The target is peptide deformylase from Pediococcus pentosaceus.

Target sequence: MIKMNDITRDGNPVLRKRAEKLTFPLDPKYLKVADEMMEYLKNSQDPAIAEKYHLRAGVGLAAPQIGLSIQMASVLVPGPDNTIDLEETLVNPVIVSQSVQIAALEEGEGCLSVDKDVPGYVPRHDRITVRYQTLDGEEKTIKLRDYPAIVCQHEIDHLKGTLFYDHINKENPLDIEDNAILIG

Starting minibinder: NYDIDDPEFRELLYKMFKRKIRRYPDLTDEQKEELWKLYLEAYKKYGKDVKDLSELMKVLKIISYIIYKRYLKMKGKKPVDDSYYARRFF

Here is the predicted structure of the unmutated complex.
Amino acid sequence: MIKMNDITRDGNPVLRKRAEKLTFPLDPKYLKVADEMMEYLKNSQDPAIAEKYHLRAGVGLAAPQIGLSIQMASVLVPGPDNTIDLEETLVNPVIVSQSVQIAALEEGEGCLSVDKDVPGYVPRHDRITVRYQTLDGEEKTIKLRDYPAIVCQHEIDHLKGTLFYDHINKENPLDIEDNAILIG
Amino acid sequence: NYDIDDPEFRELLYKMFKRKIRRYPDLTDEQKEELWKLYLEAYKKYGKDVKDLSELMKVLKIISYIIYKRYLKMKGKKPVDDSYYARRFF
Repeated sequence: MIKMNDITRDGNPVLRKRAEKLTFPLDPKYLKVADEMMEYLKNSQDPAIAEKYHLRAGVGLAAPQIGLSIQMASVLVPGPDNTIDLEETLVNPVIVSQSVQIAALEEGEGCLSVDKDVPGYVPRHDRITVRYQTLDGEEKTIKLRDYPAIVCQHEIDHLKGTLFYDHINKENPLDIEDNAILIG
Repeated sequence: NYDIDDPEFRELLYKMFKRKIRRYPDLTDEQKEELWKLYLEAYKKYGKDVKDLSELMKVLKIISYIIYKRYLKMKGKKPVDDSYYARRFF
């Protein structure tokens, strides 16, 4: 079970590396890692489990955040009325298309690897198309918009060694395009 | 600096409000004005002790939820449940 002490914190070089592309079939250890990453997200979103283990709630987790410099990220984005908008583990993901339209979460972003609050808008593409492989090596393409798109861009950034606050305007953290959409 | 009576700050809030409702279809000018009044009213209630940007963005998240619930009511749609708050963990 992944716990908060297993989460790599900002300052660790692994978070700034370009992660390694995985080849198929996956080593069984990475199938176990994928299961544990999704388990963390599910546990962190369960109020009883998160309180018991002092888990910080999350909607995405990239392998570098557990110390593994590999191109794998899990996302678990809840929707309204206890639905799930996106549940996926992305291997070797690539953004192959992105909108001109900019969006940002109204509350800014946070990260399990960043303990300090870093306020400001994080400009993202409102719509993206992601090409990736499943755990069994099947290639898939998904089109995303709004919150799920922001989550995936955040997680794919981790695989490139980019942290969310790299996108915040340090001089004016609320600076964003006039026509941007604030999602909240 | 975070004072609702400061014209520059009020203009910033209005820009944020416009960006918030950009995705809300089928609003009349009268409905937009009602939502804006509610936005300001909510800020007076929740934002009076805001001292820094981190606190501001947390308060704006609360206000955003209030605005969204009013919009749903205007359109005769059911309010979202607490699962909406899960989007606040990132």

All structures and outcomes described here are model predictions, and none has been measured in an experiment.

## Mutant 1

What happens when the binder's phenylalanine 89 is changed to aspartate? In the starting design, our first reference, Phe89 rests against the target's Ala57.

Result: Predicted binding is essentially unchanged, so the swap is dropped; only a better mutant replaces the reference. Asp89 forms a salt bridge with target Arg56 and backbone hydrogen bonds with Ala57 and Val59. Contacts lost by binder Met16 and Arg22 may offset these gains.

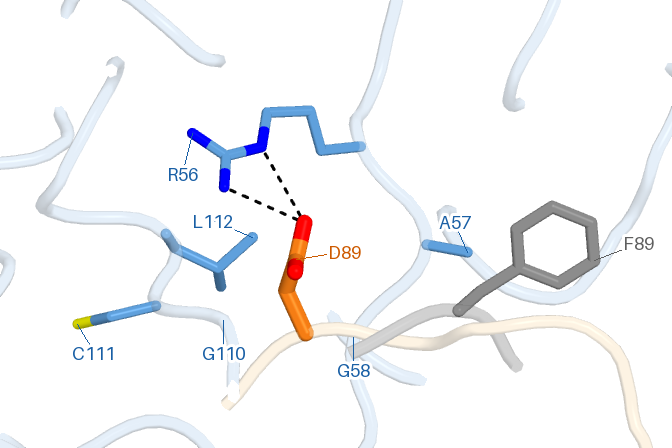
Phenylalanine 89 to aspartate near target Arg56, Ala57 and Leu112, with the old side chain overlaid in gray, the new one in orange and target residues in blue. Only one of the repeated predictions is pictured each time, with dashes for its possible hydrogen bonds; the text counts only contacts that most of the models share.

## Mutant 2

What comes of changing methionine 16 to lysine, serine 83 to proline, alanine 86 to phenylalanine and phenylalanine 90 to leucine? On the target, Met16 touches Tyr121, Leu174 and Leu182, Ser83 grazes Gly79, and Ala86 meets Pro78. Phe90 fills a pocket lined by target Val59, Leu105, Glu109, Val151 and His154.

Result: Predicted affinity falls. Leu90 stays in the pocket, Lys16 pairs with target Glu106, Pro83 lies against target Gly79 and Pro80, and Phe86 finds no lasting partner. The loss cannot be assigned to one swap.

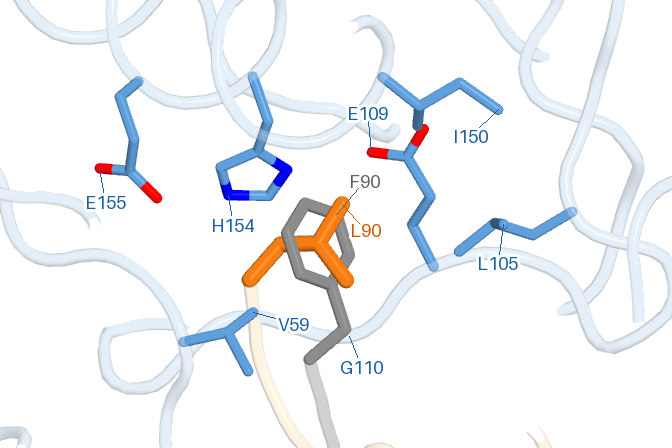
Phenylalanine 90 to leucine among target Leu105, Ile150 and His154.

## Mutant 3

How does the binder respond to changing leucine 60 to phenylalanine, lysine 77 to leucine, serine 83 to glutamate and alanine 86 to lysine? Leu60 and Ser83 only brush target Glu106 and Gly79, respectively. Lys77 has no stable contact, and Ala86 touches target Pro78.

Result: Predicted binding holds level. None of the new side chains engages the target firmly, which may explain the indifference.

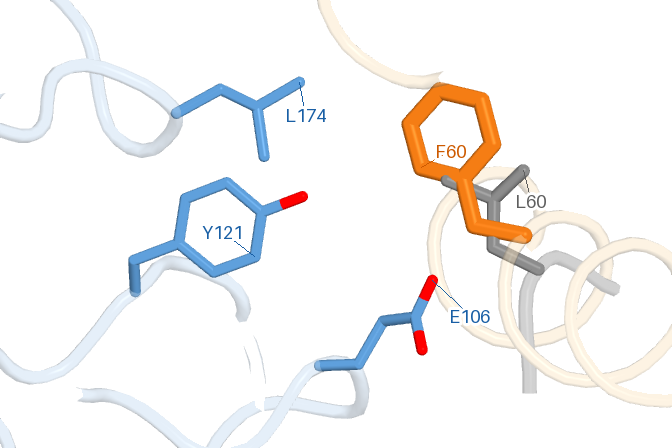
Leucine 60 to phenylalanine near target Glu106, Tyr121 and Leu174.

## Mutant 4

What if methionine 57 goes to leucine and arginine 88 to tyrosine? Met57, on the binder's third helix, covers target Glu107, Pro119, Gly120, Tyr121 and Leu174. Arg88, in the tail, skims target Glu107 and Tyr147.

Result: Expected affinity stays about the same. Leu57 keeps only target Glu107 and Pro119, while Tyr88 settles against target Gln45, Ala57, Val59 and Pro78. The extra packing in the tail apparently brings little net benefit.

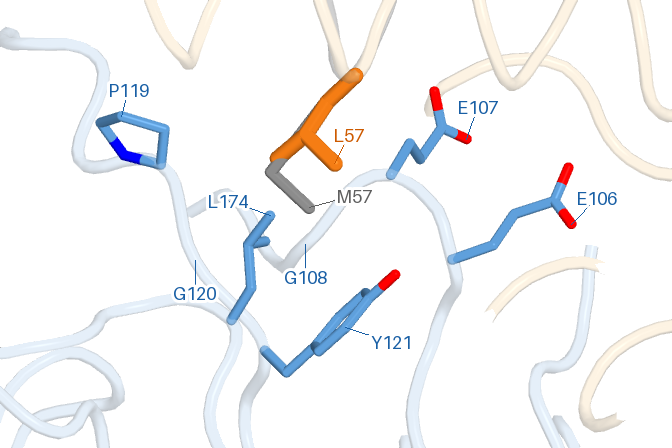
Methionine 57 to leucine beside target Glu107, Pro119 and Tyr121.

## Mutant 5

What follows from changing the binder's arginine 22 to isoleucine and aspartate 81 to threonine? Arg22, on the first helix, hydrogen-bonds to the target backbone at Asp178, Asn179 and Ala180 and leans on Ile181. Binder Asp81 just reaches target Asp81 and Asn82.

Result: Predicted binding is unchanged. Ile22 gives up the hydrogen bonds but still meets target Ile181, and Thr81 remains peripheral. Nonpolar packing may partly stand in for the missing bonds.

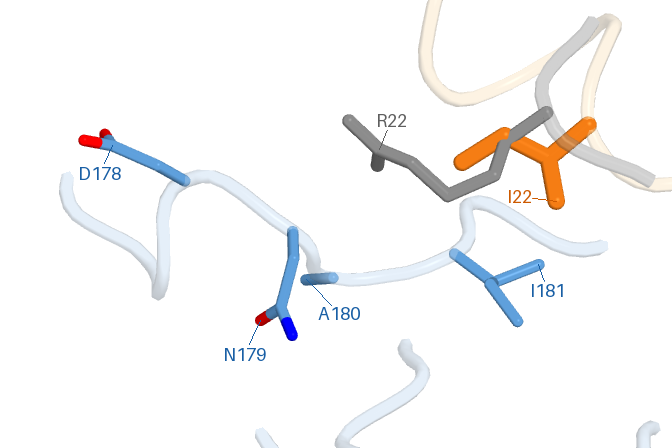
Arginine 22 to isoleucine alongside target Asp178 through Ile181.

## Mutant 6

What does phenylalanine 90 to leucine do alone? Phe90, the binder's last residue, occupies the largely hydrophobic pocket and makes a backbone hydrogen bond with target Cys111.

Result: There is no real shift in predicted affinity. Leu90 touches the same pocket residues, adds target Tyr147 and Ile150, and moves its backbone bond to Gly110. The pocket does not seem to require an aromatic ring.

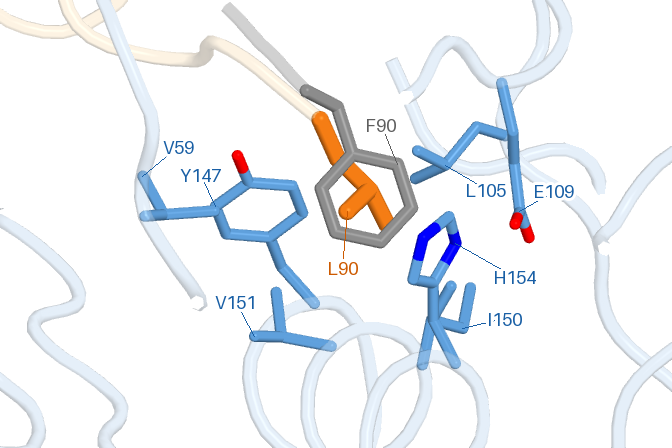
Phenylalanine 90 to leucine with target Val59, Tyr147, Ile150 and Val151.

## Mutant 7

How do leucine 60 to lysine and phenylalanine 90 to valine fare together? Leu60 lies at the edge of target Glu106, while Phe90 reaches target Leu105, Val151 and His154 in the pocket.

Result: The mutant is expected to bind about as well as the reference. Val90 leaves the pocket for target Arg56, Ala57, Gly58 and Leu112. Lys60 gains a salt bridge to target Glu106 and a hydrogen bond to Tyr121, which could compensate.

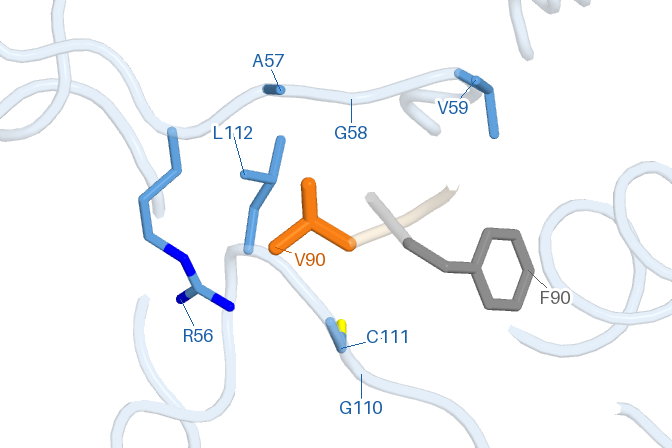
Phenylalanine 90 to valine near target Arg56, Ala57, Gly58 and Leu112.

## Mutant 8

What is the effect of arginine 22 to tyrosine with arginine 87 to glycine? Arg22 bonds to the target backbone from Asp178 to Ala180. Arg87 lies against target Tyr147 and hydrogen-bonds to it through its own backbone.

Result: Modelled binding is much the same. Tyr22 retains only target Ile181, and the Gly87 backbone bonds to target Glu107. Binder Tyr85 now covers target Tyr147, perhaps filling in for the arginine.

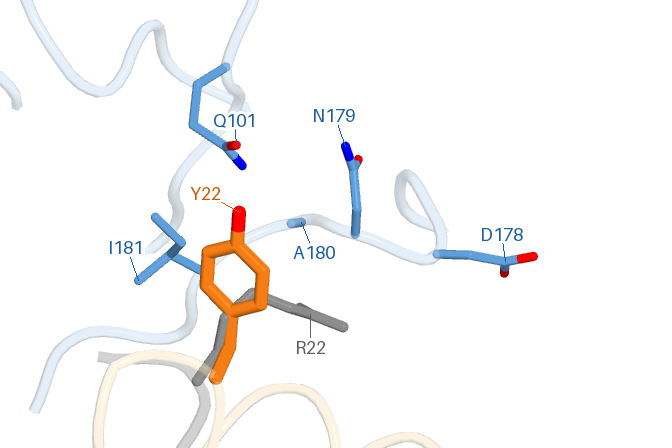
Arginine 22 to tyrosine beside target Gln101, Asn179 and Ile181.

## Mutant 9

What about changing the binder's arginine 22 to phenylalanine, aspartate 81 to serine, arginine 87 to phenylalanine and phenylalanine 90 to leucine? The old residues respectively hold the target's Asp178 to Ile181 stretch, graze its Asp81 and Asn82, touch its Tyr147 and fill its pocket.

Result: This is expected to be a weaker binder. Phe22 loses steady contact with the target, Ser81 stays marginal, Phe87 keeps just the backbone bond, and Leu90 holds the pocket. The detachment at position 22 is a plausible cause, though it is not isolated.

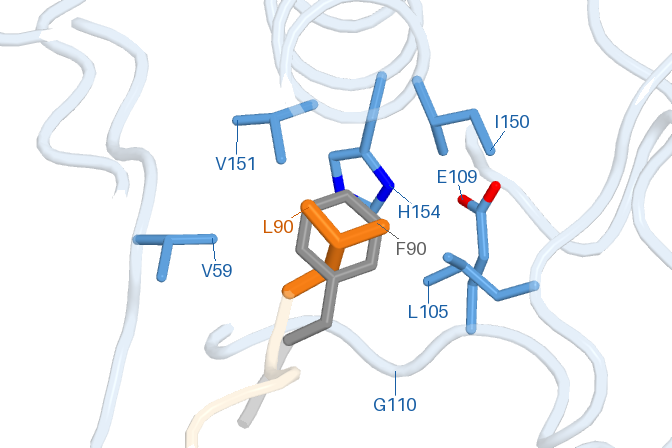
Phenylalanine 90 to leucine amid target Val59, Leu105 and His154.

## Mutant 10

What does the binder's aspartate 81 to serine do by itself? This loop residue makes only glancing contact with the target's Asp81 and Asn82.

Result: Predicted affinity is steady. Ser81 hardly meets the target, suggesting that the position matters little. Binder Lys78 gains a salt bridge to target Asp81, while binder Lys61 loses one to target Glu107.

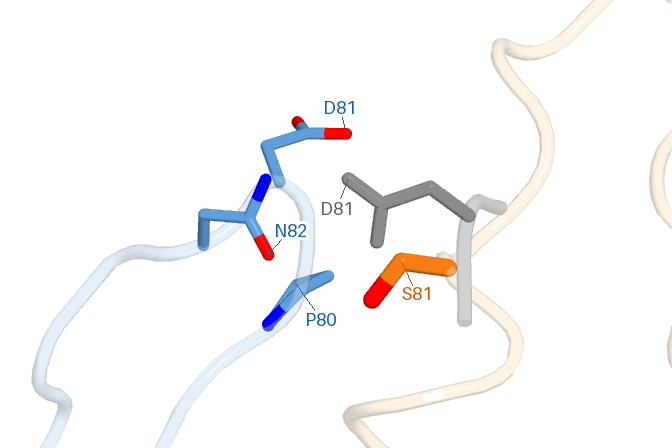
Binder aspartate 81 to serine opposite target Pro80, Asp81 and Asn82.

## Mutant 11

How does arginine 22 to histidine play out? The long arginine side chain donates hydrogen bonds to the target backbone at Asp178, Asn179 and Ala180.

Result: Predicted binding is slightly reduced. His22 touches only target Ile181. Isoleucine and tyrosine lose the same bonds without penalty in mutants 5 and 8, albeit alongside other swaps, so the missing bonds do not fully explain the dip.

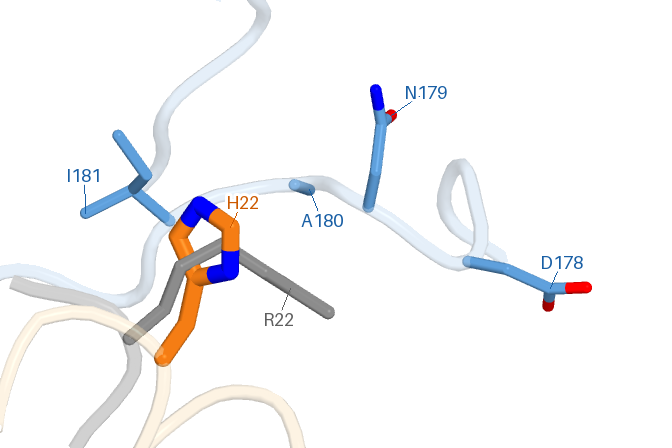
Arginine 22 to histidine next to target Asp178 through Ile181.

## Mutant 12

What happens when lysine replaces arginine 19 and phenylalanine 89 goes to aspartate? Arg19 forms a salt bridge with target Asp178, bonds to the backbone from Ile176 to Asp178, and pairs its own backbone with Leu182. Phe89 touches target Ala57.

Result: Predicted binding is improved, and this mutant becomes the reference. Lys19 loses the side-chain bonds but lies along target Ile176, Asp178, Ala180 and Leu182, keeping the backbone pairing. Asp89 bridges to target Arg56 and makes a backbone bond with Val59. Since Asp89 alone is neutral in mutant 1, the gain seems to need Lys19, by itself or in partnership. The contacts do not show why.

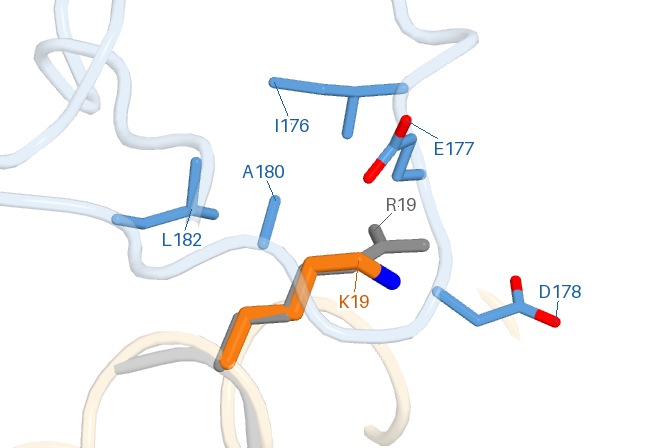
Arginine 19 to lysine along target Ile176, Asp178, Ala180 and Leu182.

## Mutant 13

What do methionine 57 to leucine and alanine 86 to arginine do to this reference? Met57 spans the target patch around Pro119 and Tyr121, and Ala86 now has no regular partner.

Result: Computed affinity hardly moves. Leu57 meets only target Pro119, and Arg86 merely skirts target Glu107 and Tyr147, probably too loosely for its charge to count.

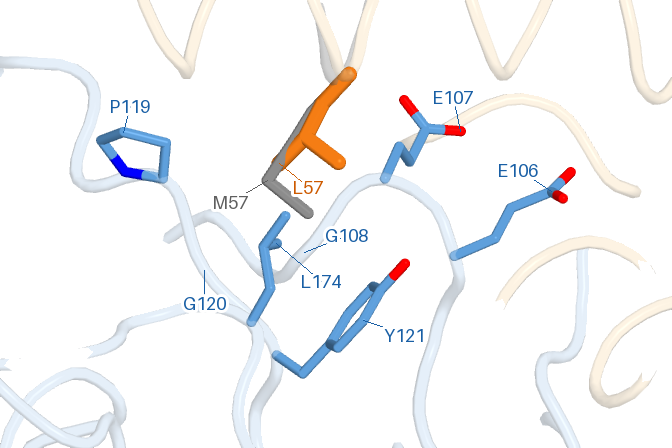
Methionine 57 to leucine facing target Pro119, Gly120 and Leu174.

## Mutant 14

What if arginine 23 is changed to aspartate? Arg23, in the loop after the first helix, forms a salt bridge with target Asp146 and rests on Ile181.

Result: Predicted affinity falls slightly. Asp23 still touches target Ile181 but places a negative charge near Asp146, and repulsion is the likely cost.

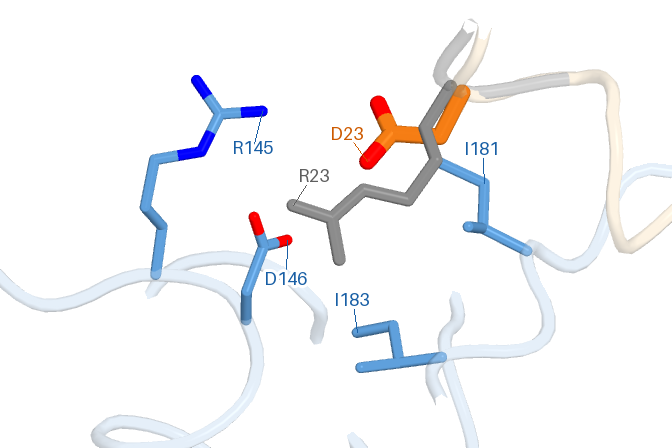
Arginine 23 to aspartate near target Arg145, Asp146 and Ile181.

## Mutant 15

How does methionine 57 to leucine behave on its own? Met57 contacts target Glu107, Pro119, Gly120, Tyr121 and Leu174.

Result: The swap leaves predicted binding unchanged. Leu57 retains just target Pro119, so methionine's wider reach appears dispensable, in agreement with mutants 4 and 13.

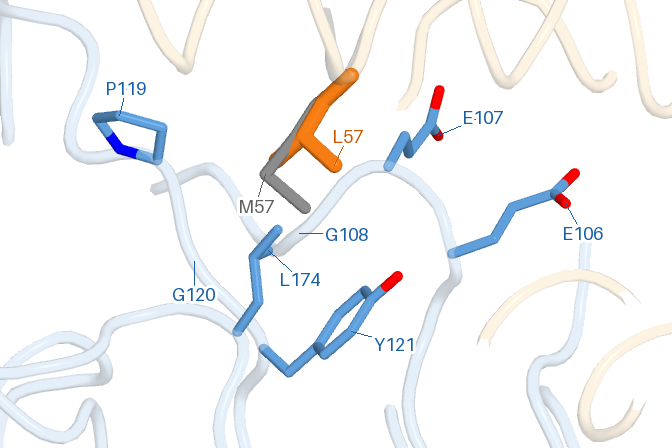
Methionine 57 to leucine with target Glu107, Pro119, Tyr121 and Leu174.

## Mutant 16

What comes of combining methionine 16 to valine, lysine 20 to serine, methionine 57 to leucine and phenylalanine 90 to leucine? Met16 lies on target Tyr121, Leu174 and Leu182, and Lys20 brushes target Glu106, Leu182 and Gly184. Met57 covers the target's Pro119 patch, and Phe90 fills the pocket.

Result: Predicted affinity rises sharply, and all four swaps enter the reference. Val16 touches target Leu182, Ser20 hydrogen-bonds to target Glu106, Leu57 covers most of the patch, and Leu90 stays in the pocket. Each leucine swap is neutral alone, in mutants 6 and 15, which points to positions 16 and 20 or to a joint effect. Smaller side chains may let the first helix seat more comfortably.

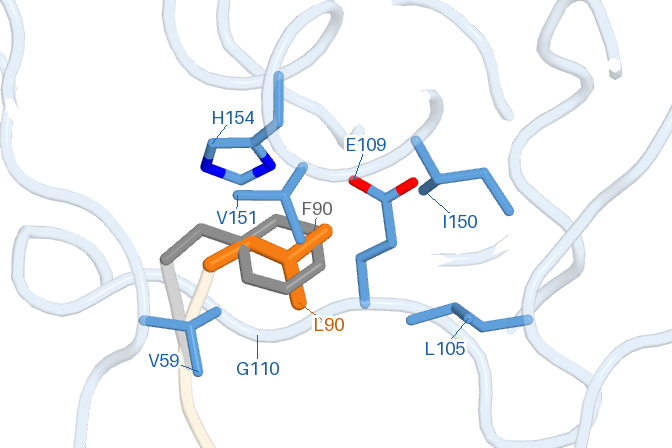
Phenylalanine 90 to leucine surrounded by target Val59, Leu105, Ile150 and His154.

## Mutant 17

What follows from valine 16 to lysine, lysine 19 to arginine, alanine 86 to phenylalanine and aspartate 89 to phenylalanine? Val16 and Lys19 both touch target Leu182, and Ala86 has no steady partner. Asp89 pairs with target Arg56 and bonds to the backbone at Ala57, Val59 and Cys111.

Result: The mutant is expected to be a far weaker binder. Phe89 loses the salt bridge and the bonds to target Ala57 and Cys111. Lys16 bonds to target Tyr121, Arg19 regains its bridge to target Asp178, and Phe86 stays unengaged. Dismantling the Asp89 network and putting a charge beside the nonpolar target Leu182 may both contribute.

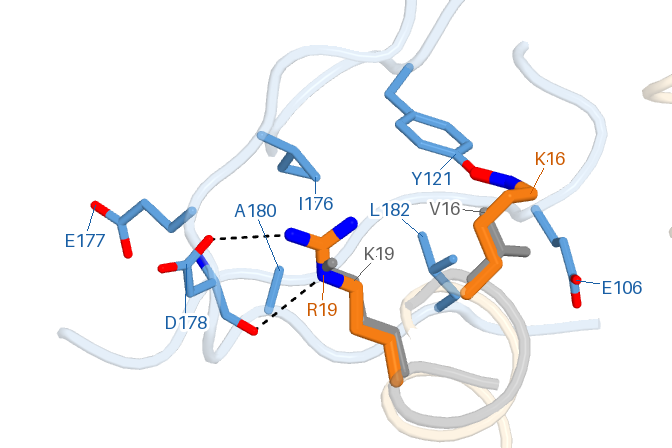
Lysine 19 to arginine and valine 16 to lysine near target Tyr121, Asp178 and Leu182.

## Mutant 18

What does leucine 60 to phenylalanine do as a single swap? Leu60, on the third helix, only just reaches target Glu106.

Result: Predicted binding is slightly improved, and Phe60 is carried forward. The larger ring rests against target Glu106, plausibly filling spare room, although binder Ser64 loses its hydrogen bond there. In mutant 3 the same ring makes only faint contact and no gain appears, so its value may depend on the surrounding residues.

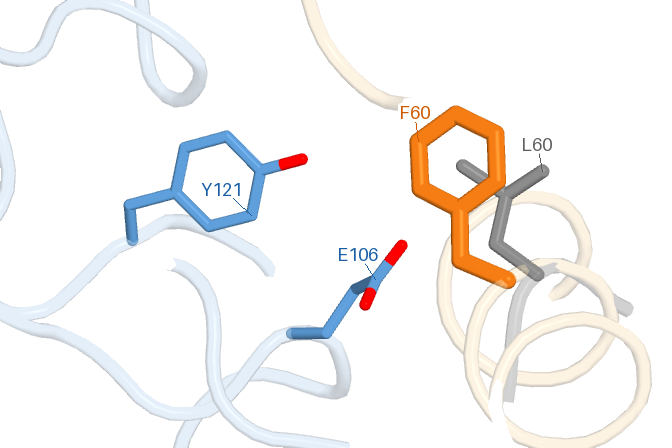
Leucine 60 to phenylalanine beside target Glu106 and Tyr121.

## Mutant 19

How do valine 16 to methionine, serine 54 to glutamate, leucine 57 to methionine and aspartate 89 to phenylalanine fare? Val16 now grazes target Glu106, Tyr121 and Leu182, and Ser54 hydrogen-bonds to target Asp117. Leu57 sits on the target's Pro119 patch, and Asp89 pairs with target Arg56.

Result: Predicted binding is reduced, and the reference stands. Both methionines add packing, and Phe89 spreads over target Gln45, Ala57, Gly58, Val59 and Pro78. However, the bridge to target Arg56 is gone and Glu54 brings a like charge to target Asp117. Either electrostatic change could outweigh the packing.

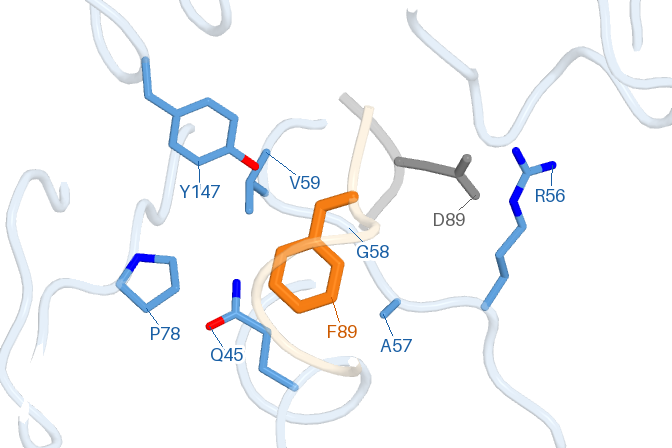
Aspartate 89 to phenylalanine near target Gln45, Arg56, Val59 and Pro78.

## The final design

The best design overall is mutant 18, which is predicted to bind far more strongly than the start. It carries Val16, Lys19, Ser20, Leu57, Phe60, Asp89 and Leu90.

Final sequence: NYDIDDPEFRELLYKVFKKSIRRYPDLTDEQKEELWKLYLEAYKKYGKDVKDLSELLKVFKIISYIIYKRYLKMKGKKPVDDSYYARRDL

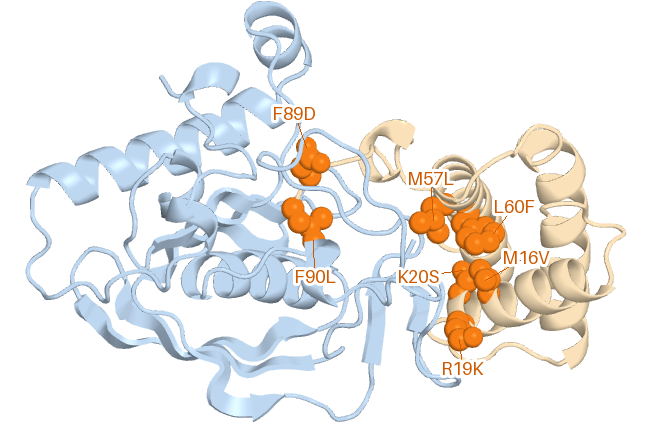
The whole final complex, with the target in pale blue, the binder in pale orange and the side chains that differ from the start as orange spheres.

## What does this target want from a binder?

At the binder's tail, the predictions favor aspartate at 89, facing target Arg56 and nearby backbone, though it brings no gain alone. Leucine or phenylalanine at 90 fills the pocket around target Leu105, Val151 and His154, whereas valine is modelled outside it.

Along the first helix, they favor lysine at 19 against the target's Ile176 to Leu182 stretch. They also favor the small Val16 and Ser20, whose benefit is seen only together with Leu57 and Leu90. Arginine at 22 holds the target backbone, although isoleucine and tyrosine appear tolerated, and Arg23 rests on target Ile181 and Ile183.

On the third helix, the preferred design has nonpolar side chains at 53 and 57 over target Pro119, serine at 54 bonding to target Asp117, and lysine at 61 pairing with target Glu107. Phenylalanine at 60 adds a slight predicted gain.

The predictions argue against aspartate at 23 near target Asp146 and histidine at 22, each of which carries a small cost. Lysine at 16, phenylalanine at 22 or 86, glutamate at 54 and a return to phenylalanine at 89 occur only in combinations with weaker predicted binding, so they are suspect without being individually convicted. Swaps at the binder's loosely engaged loop positions 77, 81, 83 and 86 show no predicted benefit.